The target is a DUF402 domain-containing protein from Actinomycetes.

Target sequence: MGWTSGDTVLYRYGHLGEPRFVNTCRVLADDADGLALWIAPGSPQIESVLPDGRHLRSLPLAQRFEAQRVRRPTRWRGPGIVRLVPPDAEWSIWWFYAAEGGFEGWYGNLESPQVRWEADGLRGVDSADRALDVWILPDGTSSWKDEDEFAILTGRPGWWTAEQVPAIRAAGEHLRRLAAAGAAPFDGRFTDFRPDPSWPAPVLPEGWDRPHLATP

Starting nanobody, numbered sequentially like the target: EVQLVESGGGLVRAGGSLRLSCAASLRNKYDFGLRLGWFRQDPGKEREFVAAISWVTGRTSYPDSVKGRFTISKDNARNAVYLQMNNLKPEDTAVYYCAVWRINLKEGELLYYWGQGTQVTVSS

Predicted starting complex, target first:
């Protein structure tokens, strides 16, 4: 896919054919190093919550993944994120910045192989989250995140299988080795990134949920 | 699950100084979304932001009302934050709460954990 800087892209994480979290992203670049996306502070988002509106993390871990959930529109309340989607990877790499600017670190998000789609005038990237992640500090040191969630979900219907665990772990270890070496993508590419203040506020397009979820 | 222990409040004359301390039970040095800081509250009003420090990077932020007078600092070895309050004014009188919060890096949810509060009273 050859998307153009400034294009709007929906990044959809799903489960059992249903999108559960959606970010509205701006394309920064689409080249041989992958798809680079901007998720602005306040950008439109779809989240999954309990029917009474509480966030799922209000439940004990053991109950969280069996709970009924509803989707609702919201807005990203965090700082801006550059998200890089390298070709043929089972991860995405996120740069986080302070509210006033300044790079704070990377997040290595382990996820299923991404599928790009175009439908009804919309563009999207679909994936399934692997729950396991890597925090990466600017000096390249790192730690696992959400290992307890990863253990509980392994083998459940619609999630990854026990046979997949070694590959998911190996993907995270690969990112940790790259980060420790200061190798791409943990070099300097987006360290000093600043959004252009003239960019229009992003809008969640009508029909964001109508294209069929492309991931299993 | 996070426990916060505050100290250092009291009565002081206008123009004086106080130093508040907050010990936190949170130790994750990799959570760069983690903020520690102080809010204050008058009876019947909403809590007002006073100061924040990023646990990992040490970046600080302050509202204009206290900028230049208040300084937040941290001691990672002791898992503590401090608020140095100088040139205190009667309008700084409030209950001061230590807080820990983070933005969930995927969902953007703000999660707050609060201390019990410590009274600061500034007499004219």
């Amino acid at each position: 896919m050859g998307w153009t800087s400034g294009d709007t892209v929906l990044y959809r994480y799903g489960h059992l054919g249903e999108p559960r979290f959606v970010n509205t992203c701006r394309v920064l670049a689409d080249d041989a190093d992958g798809l680079a996306l901007w998720i602005a502070p306040g950008s439109p988002q779809i989240e999954s919550v309990l029917p009474d509106g509480r966030h799922l993390r209000s439940l004990p871990l053991a109950q969280r993944f069996e709970a009924q959930r509803v989707r609702r529109p919201t807005r990203w309340r965090g700082p801006g994120i550059v998200r890089l989607v390298p070709p043929d990877a089972e991860w995405s790499i996120w740069w986080f910045y302070a509210a006033e600017g300044g790079f704070e670190g990377w997040y290595g998000n382990l996820e299923s192989p991404q599928v790009r789609w175009e439908a009804d005038g919309l563009r999207g990237v679909d994936s399934a989250d692997r729950a396991l992640d890597v925090w990466i500090l600017p000096d390249g040191t790192s730690s696992w995140k959400d290992e307890d969630e990863f253990a509980i979900l392994t083998g459940r219907p619609g999630w990854w299988t026990a046979e997949q665990v070694p590959a998911i772990r190996a993907a995270g270890e690969h990112l940790r080795r790259l980060a420790a070496a200061g190798a791409a993508p943990f070099d300097g590419r987006f360290t000093d990134f600043r959004p252009d203040p003239s960019w229009p506020a992003p809008v969640l397009p009508e029909g964001w949920d109508r294209p069929h979820l492309a991931t299993p | 699950e996070v426990q916060l222990v505050e100290s250092g409040g009291g009565l002081v004359r206008a123009g004086g100084s106080l130093r508040l301390s907050c010990a936190a039970s949170l130790r994750n040095k990799y959570d760069f979304g983690l903020r520690l800081g102080w809010f204050r509250q008058d009876p019947g009003k909403e809590r007002e932001f006073v100061a924040a420090i990023s646990w990992v990077t040490g970046r600080t932020s302050y509202p204009d009302s206290v900028k230049g007078r208040f300084t937040i600092s941290k001691d990672n070895a002791r898992n503590a934050v401090y608020l140095q309050m100088n040139n205190l004014k009667p309008e700084d009188t409030a209950v001061y709460y230590c807080a820990v919060w983070r933005i969930n890096l995927k969902e953007g949810e703000l999660l707050y954990y609060w201390g019990q509060g410590t009274q600061v009273t500034v007499s004219s």

All structures here are computed, and every binding outcome is a prediction drawn from them rather than a measurement.

## E109L

In the starting binder, E109 of CDR3 rests against target H55. Does E109L weaken or strengthen predicted binding?

Neither; it holds steady. Leucine keeps the H55 contact and also reaches target R57, which suggests that the negative charge matters little here. The starting binder remains the parent, the best design so far, on which each candidate is built.

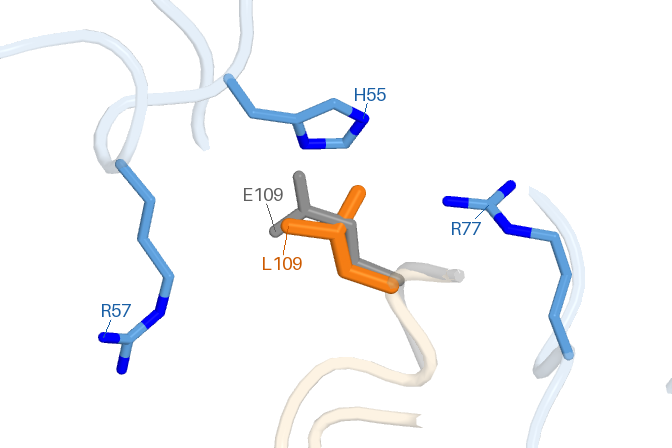
E109L beside target H55, R57 and R77, with the old side chain gray, the new one orange and target residues blue. The close-ups each come from a single predicted structure, whose polar contacts are dashed; the text counts only contacts that most of the models share.

## D31S

Binder D31, in CDR1, lies against target W135. How would binding shift if the binder took on D31S?

It is predicted to weaken, so the parent stays. Serine makes no lasting target contact, and binder N28 and Y30 also lose W135. Aspartate may help hold this stretch of loop against the tryptophan.

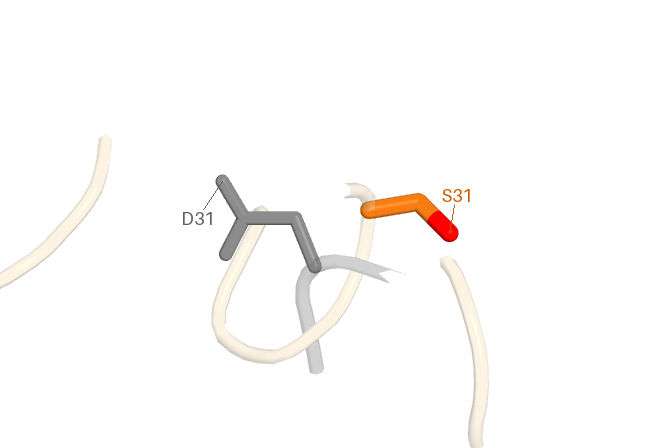
D31S, with the old binder overlaid on the new pose and no target residue near enough to draw.

## V56T

Binder V56, in CDR2, only grazes target L137. Does V56T make the binder bind better?

No, predicted binding falls, and valine stays. Threonine brushes target E104 instead. Such faint contacts explain little, though trading a methyl for a hydroxyl may be unfavorable beside a leucine.

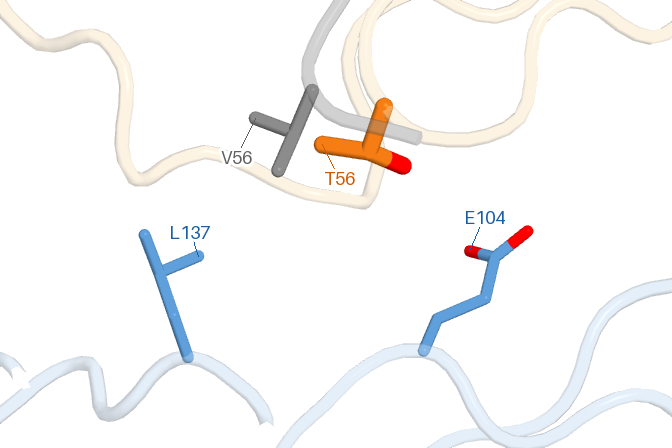
V56T with target E104 and L137.

## E109M

Back in CDR3, binder E109 leans on target H55. Does E109M weaken or strengthen binding?

Neither; the prediction is about level, and the parent is unchanged. Methionine touches H55 much as glutamate does. With leucine also tolerated, this contact seems to ask for no particular charge.

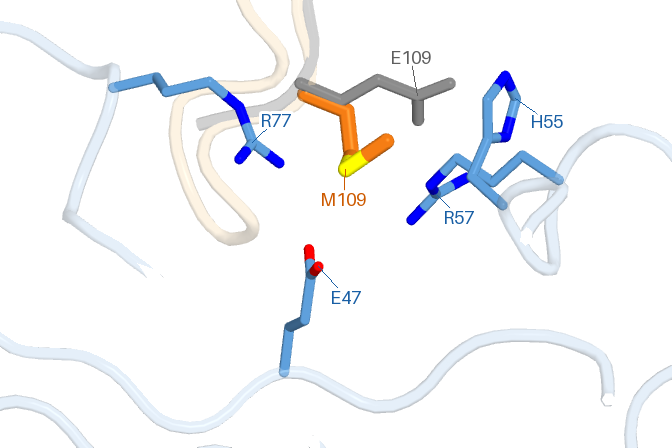
E109M with target E47, H55, R57 and R77.

## G108M

Binder G108, in CDR3, makes only glancing contact with target W76 and R77. How would binding shift with G108M?

It is expected to weaken sharply, and the mutation is dropped. Methionine reaches target F21, Q45 and W76, but binder I103 loses target G78 and binder E107 loses F21. A bulky nonpolar side chain may unsettle the loop at a cost its new contacts cannot repay.

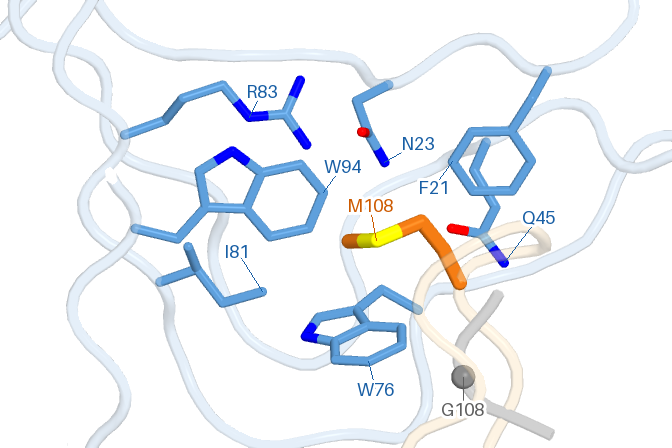
G108M with target residues including F21, Q45 and W76.

## N28I

Binder N28, in CDR1, sits against target W135. Does N28I improve binding?

No, predicted binding stays about the same, as does the parent. Isoleucine has no stable target contact, and the pose shifts. Binder Y30 loses target W135, L137 and T141, while binder F32 gains target L137, S142 and S143, changes that may offset each other.

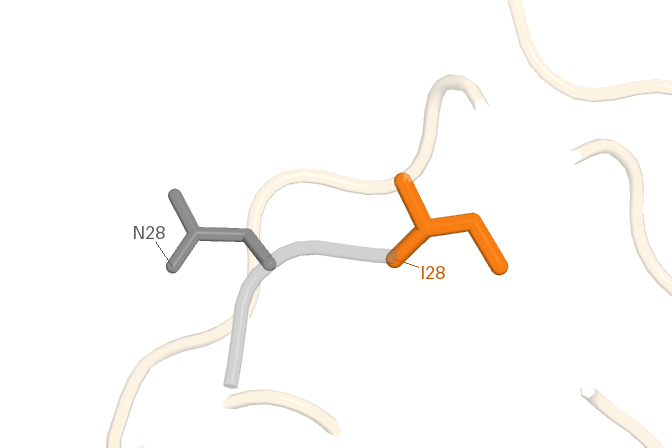
N28I, with the old binder overlaid on the new pose and no target residue close enough to show.

## N28S

The parent's N28 still touches target W135. Does N28S weaken or strengthen binding?

It weakens binding in the prediction, so asparagine stays. Serine loses W135, but so does isoleucine, which carries no such penalty. The contacts do not explain the difference.

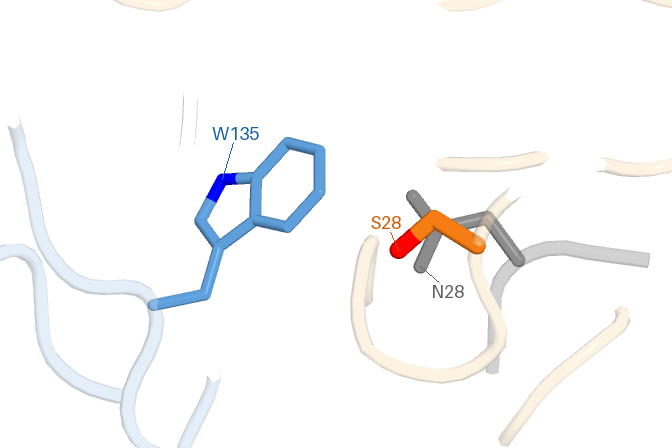
N28S with target W135.

## G108L

With no side chain, binder G108 just brushes target W76 and R77. How would binding shift with G108L?

It is predicted to fall steeply, and the parent stands. Leucine settles against W76 alone. As with methionine, the likely trouble is nonpolar bulk, which takes up room and offers no hydrogen bonds to the polar groups nearby.

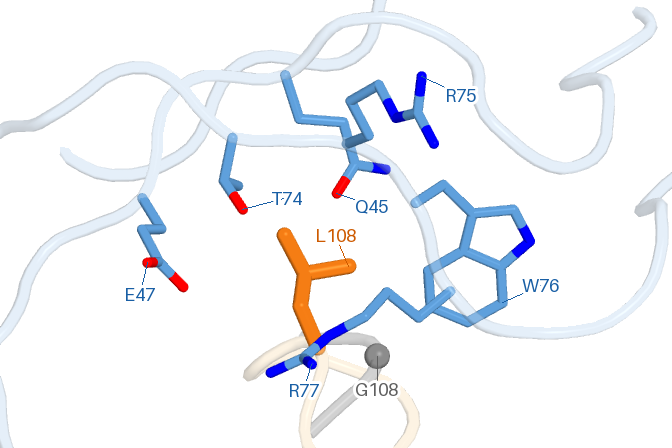
G108L with target residues including Q45, E47, W76 and R77.

## G108N

Binder G108 again offers only its light touch on target W76 and R77. Does G108N make binding better?

Yes, predicted binding rises, and this candidate becomes the parent. Asparagine lies against target F21, W76 and R77 and hydrogen-bonds to the backbone of R75 and R77, while its own backbone also bonds to R77. A compact amide probably succeeds by pairing with exposed backbone groups, which the methionine and leucine side chains cannot do.

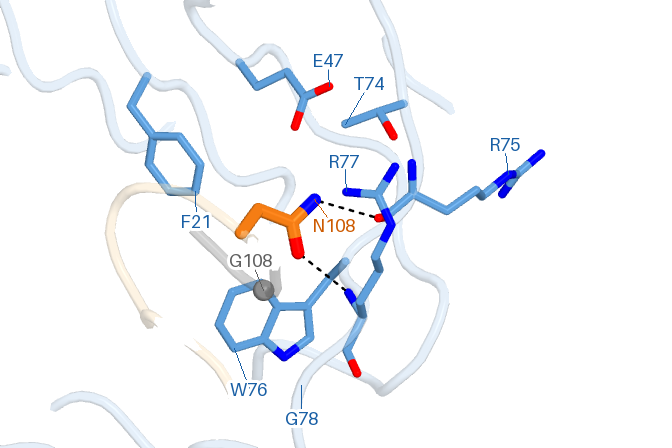
G108N with target residues including F21, R75, W76 and R77.

## K106R

Binder K106, in CDR3, forms salt bridges with target D129 and D133, hydrogen-bonds to target N109 and lies along target Y107. Does K106R weaken or strengthen binding?

Modelled binding weakens, so lysine is kept. Arginine preserves those polar links and adds target W94, but binder I103 loses target R77 and G78, and binder N104 loses target R57. The larger charged group may fit only by displacing its neighbors.

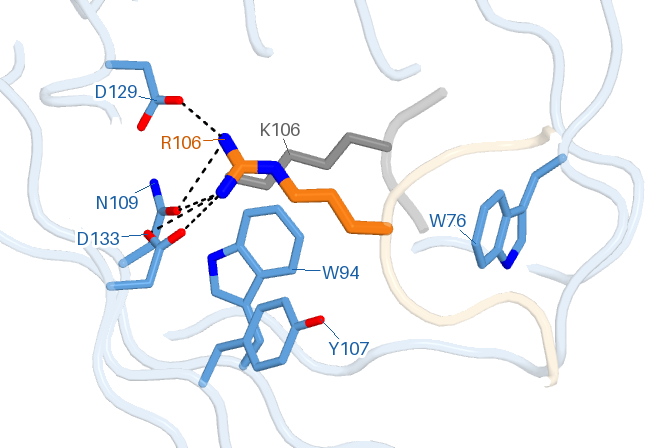
K106R, with the old binder overlaid on the new pose, among target W76, W94, Y107, N109, D129 and D133.

## Y30I

Binder Y30, in CDR1, spreads across target W135, L137, T141, S142 and S143. How would binding shift with Y30I?

It is expected to weaken, and tyrosine stays. Isoleucine holds none of these contacts, and binder F32 comes away from target F96, E104 and G105. The broad ring probably anchors CDR1 in a way a shorter, branched side chain cannot.

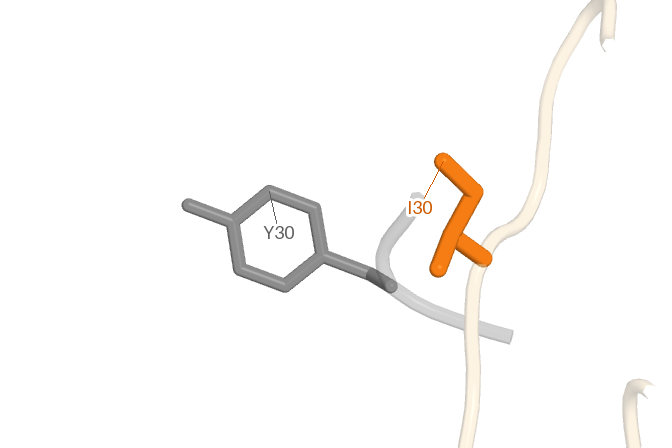
Y30I, with the old binder overlaid on the new pose and no target residue within drawing range.

## V56S

In the current parent, binder V56 rests on target L137. Does V56S improve binding?

No, the prediction is for weaker binding, and the parent is retained. Serine merely grazes target E104, and binder R59 loses its salt bridge to E104 and its hydrogen bond to the target F103 backbone. Together with threonine, this suggests that the position favors a nonpolar side chain facing L137.

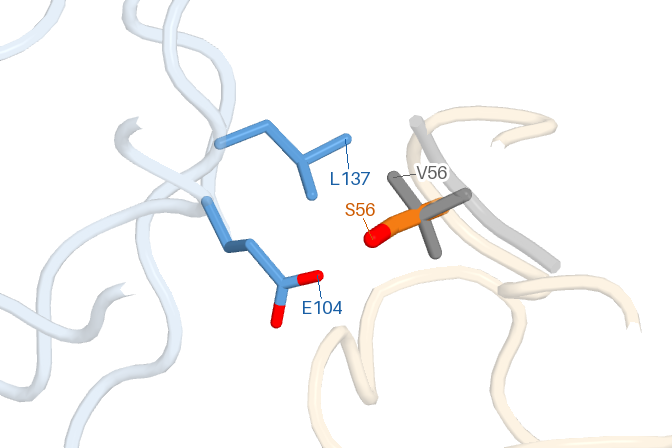
V56S with target E104 and L137.

## F32I and S61R

Binder F32, in CDR1, covers target F96, E104, G105, W106, W135 and L137, while binder S61, in CDR2, hydrogen-bonds to target E100. Do F32I and S61R together weaken or strengthen binding?

They strengthen predicted binding, and both pass into the new parent. Isoleucine keeps all those contacts except L137, arginine lies against E100, and binder S54 and T57 gain hydrogen bonds to target E104. A smaller residue at 32 might let CDR2 settle closer, and arginine complements the acidic E100, but neither mutation can be credited separately.

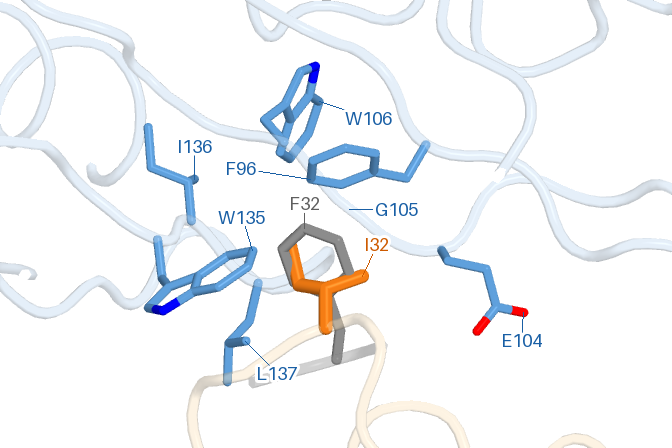
F32I with target residues including F96, E104, W106 and W135.

## I103F

Binder I103, in CDR3, nestles against target W76 and R77. How would binding shift with I103F?

It is predicted to weaken greatly, so isoleucine remains. The ring extends to target G78 and P79, but binder S54 and T57 lose their hydrogen bonds to target E104, and binder K106 comes near the like-charged target K145, though also pairing with D146. The added bulk may disturb the fit well beyond its own site.

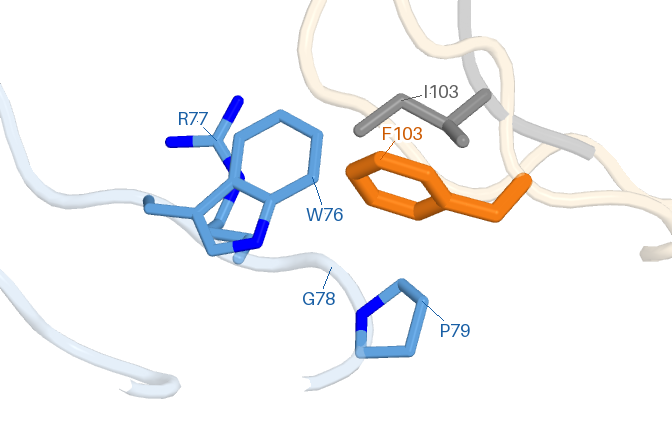
I103F with target W76, R77, G78 and P79.

## L105K and L110Y

In CDR3, binder L105 sits among target W76, W94, F96, Y107 and W135, and binder L110 touches target R77. Do L105K and L110Y together make binding better?

No, predicted binding is far worse, and neither is kept. The complex cannot be modelled reliably, leaving the new contacts unknown. Burying lysine's charge among aromatic rings is a plausible cause, but the tyrosine could also contribute.

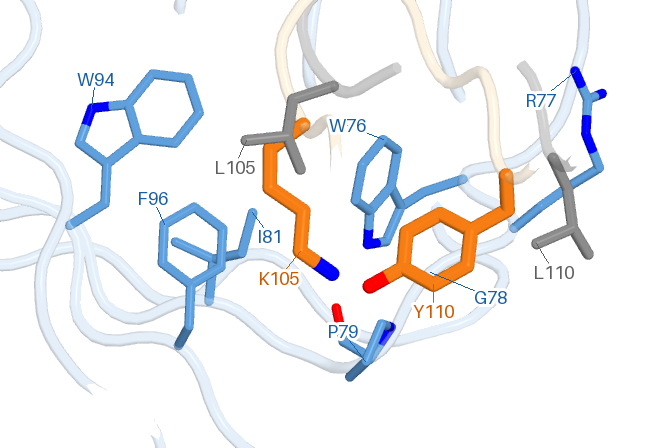
L105K and L110Y with target residues including W76, R77, W94 and F96.

## L105N

The parent's L105 occupies that same aromatic pocket on the target. Does L105N alone weaken or strengthen binding?

It weakens predicted binding severely, and leucine stays. Again no dependable pose emerges. Asparagine is close to leucine in size, so its polarity is the likelier problem, and changing this position is enough to upset the modelled interface.

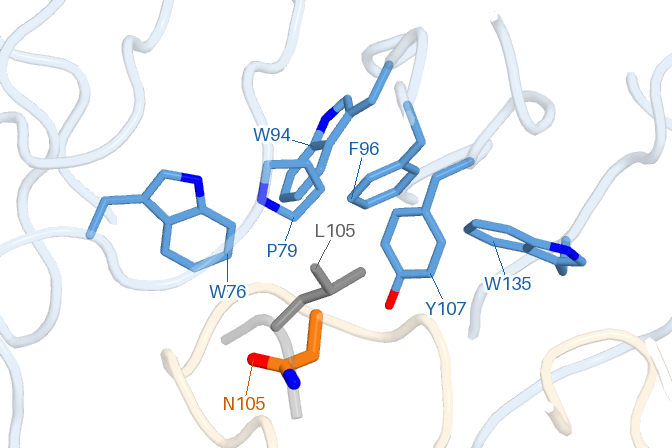
L105N with target W76, P79, W94, F96, Y107 and W135.

## G33N

Binder G33, in CDR1, has no consistent contact with the target. How would binding shift with G33N?

It is expected to strengthen, making this candidate the parent. Asparagine reaches target P79 and F96, and binder I32 gains target L137, although a few contacts disappear, including that of I32 with target W106. The side chain probably fills space left empty by glycine and may also steady the loop.

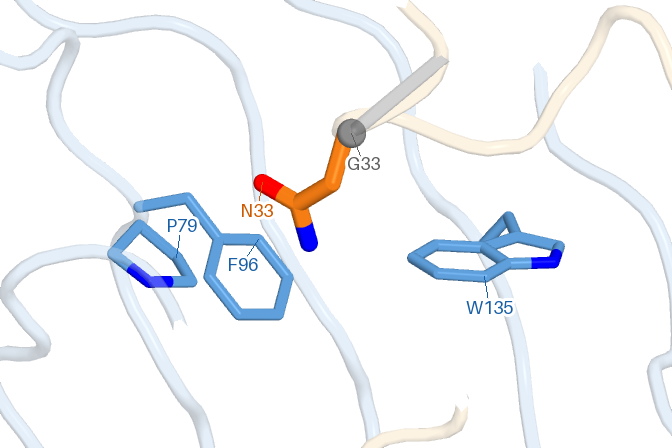
G33N with target P79, F96 and W135.

## R61H

Binder R61 now lies against target E100 and forms a salt bridge with it. Does R61H improve binding?

No, computed binding is about the same, so arginine is retained. Histidine still touches E100 without the salt bridge, suggesting that the charge pairing adds little.

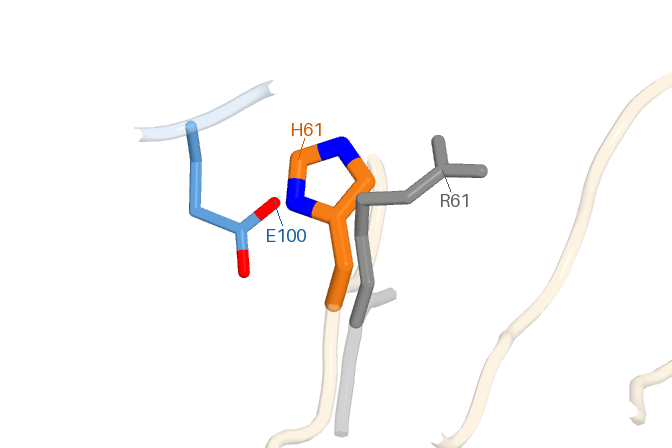
R61H with target E100.

## What does this target want from a binder?

The best design carries F32I, G33N, S61R and G108N. It has a confidently modelled interface and is predicted to bind far better than the starting nanobody.

Its sequence: EVQLVESGGGLVRAGGSLRLSCAASLRNKYDINLRLGWFRQDPGKEREFVAAISWVTGRTRYPDSVKGRFTISKDNARNAVYLQMNNLKPEDTAVYYCAVWRINLKENELLYYWGQGTQVTVSS

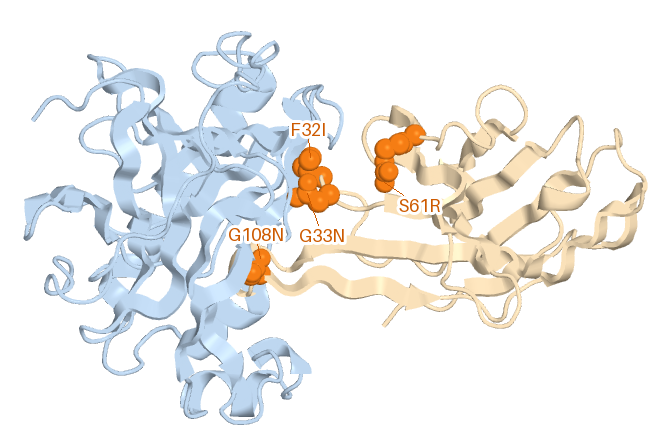
The whole final complex, with the target pale blue, the binder pale orange and side chains that differ from the start as orange spheres.

In CDR3, the predictions favor leucine at binder position 105 for the target's aromatic pocket, lysine at 106 for target D129 and D133, and asparagine at 108 for the backbone of target R75 and R77. At 103, they prefer isoleucine to a bulkier ring.

In CDR1, they favor binder Y30 and D31 against target W135, a hydrophobic residue at 32, and asparagine at 33 beside target P79 and F96. CDR2 does best with valine at 56 facing target L137, while binder R35, S54, T57 and R59 surround target E104 with positive charges and hydrogen-bond donors. Binder positions 61 and 109 tolerate losing their charge.

The predictions argue against polar residues at binder positions 56 and 105, nonpolar bulk at 108, arginine at 106, and serine at 28 or 31. Extra contacts alone are a poor guide, since several larger side chains touch more of the target yet lower predicted binding.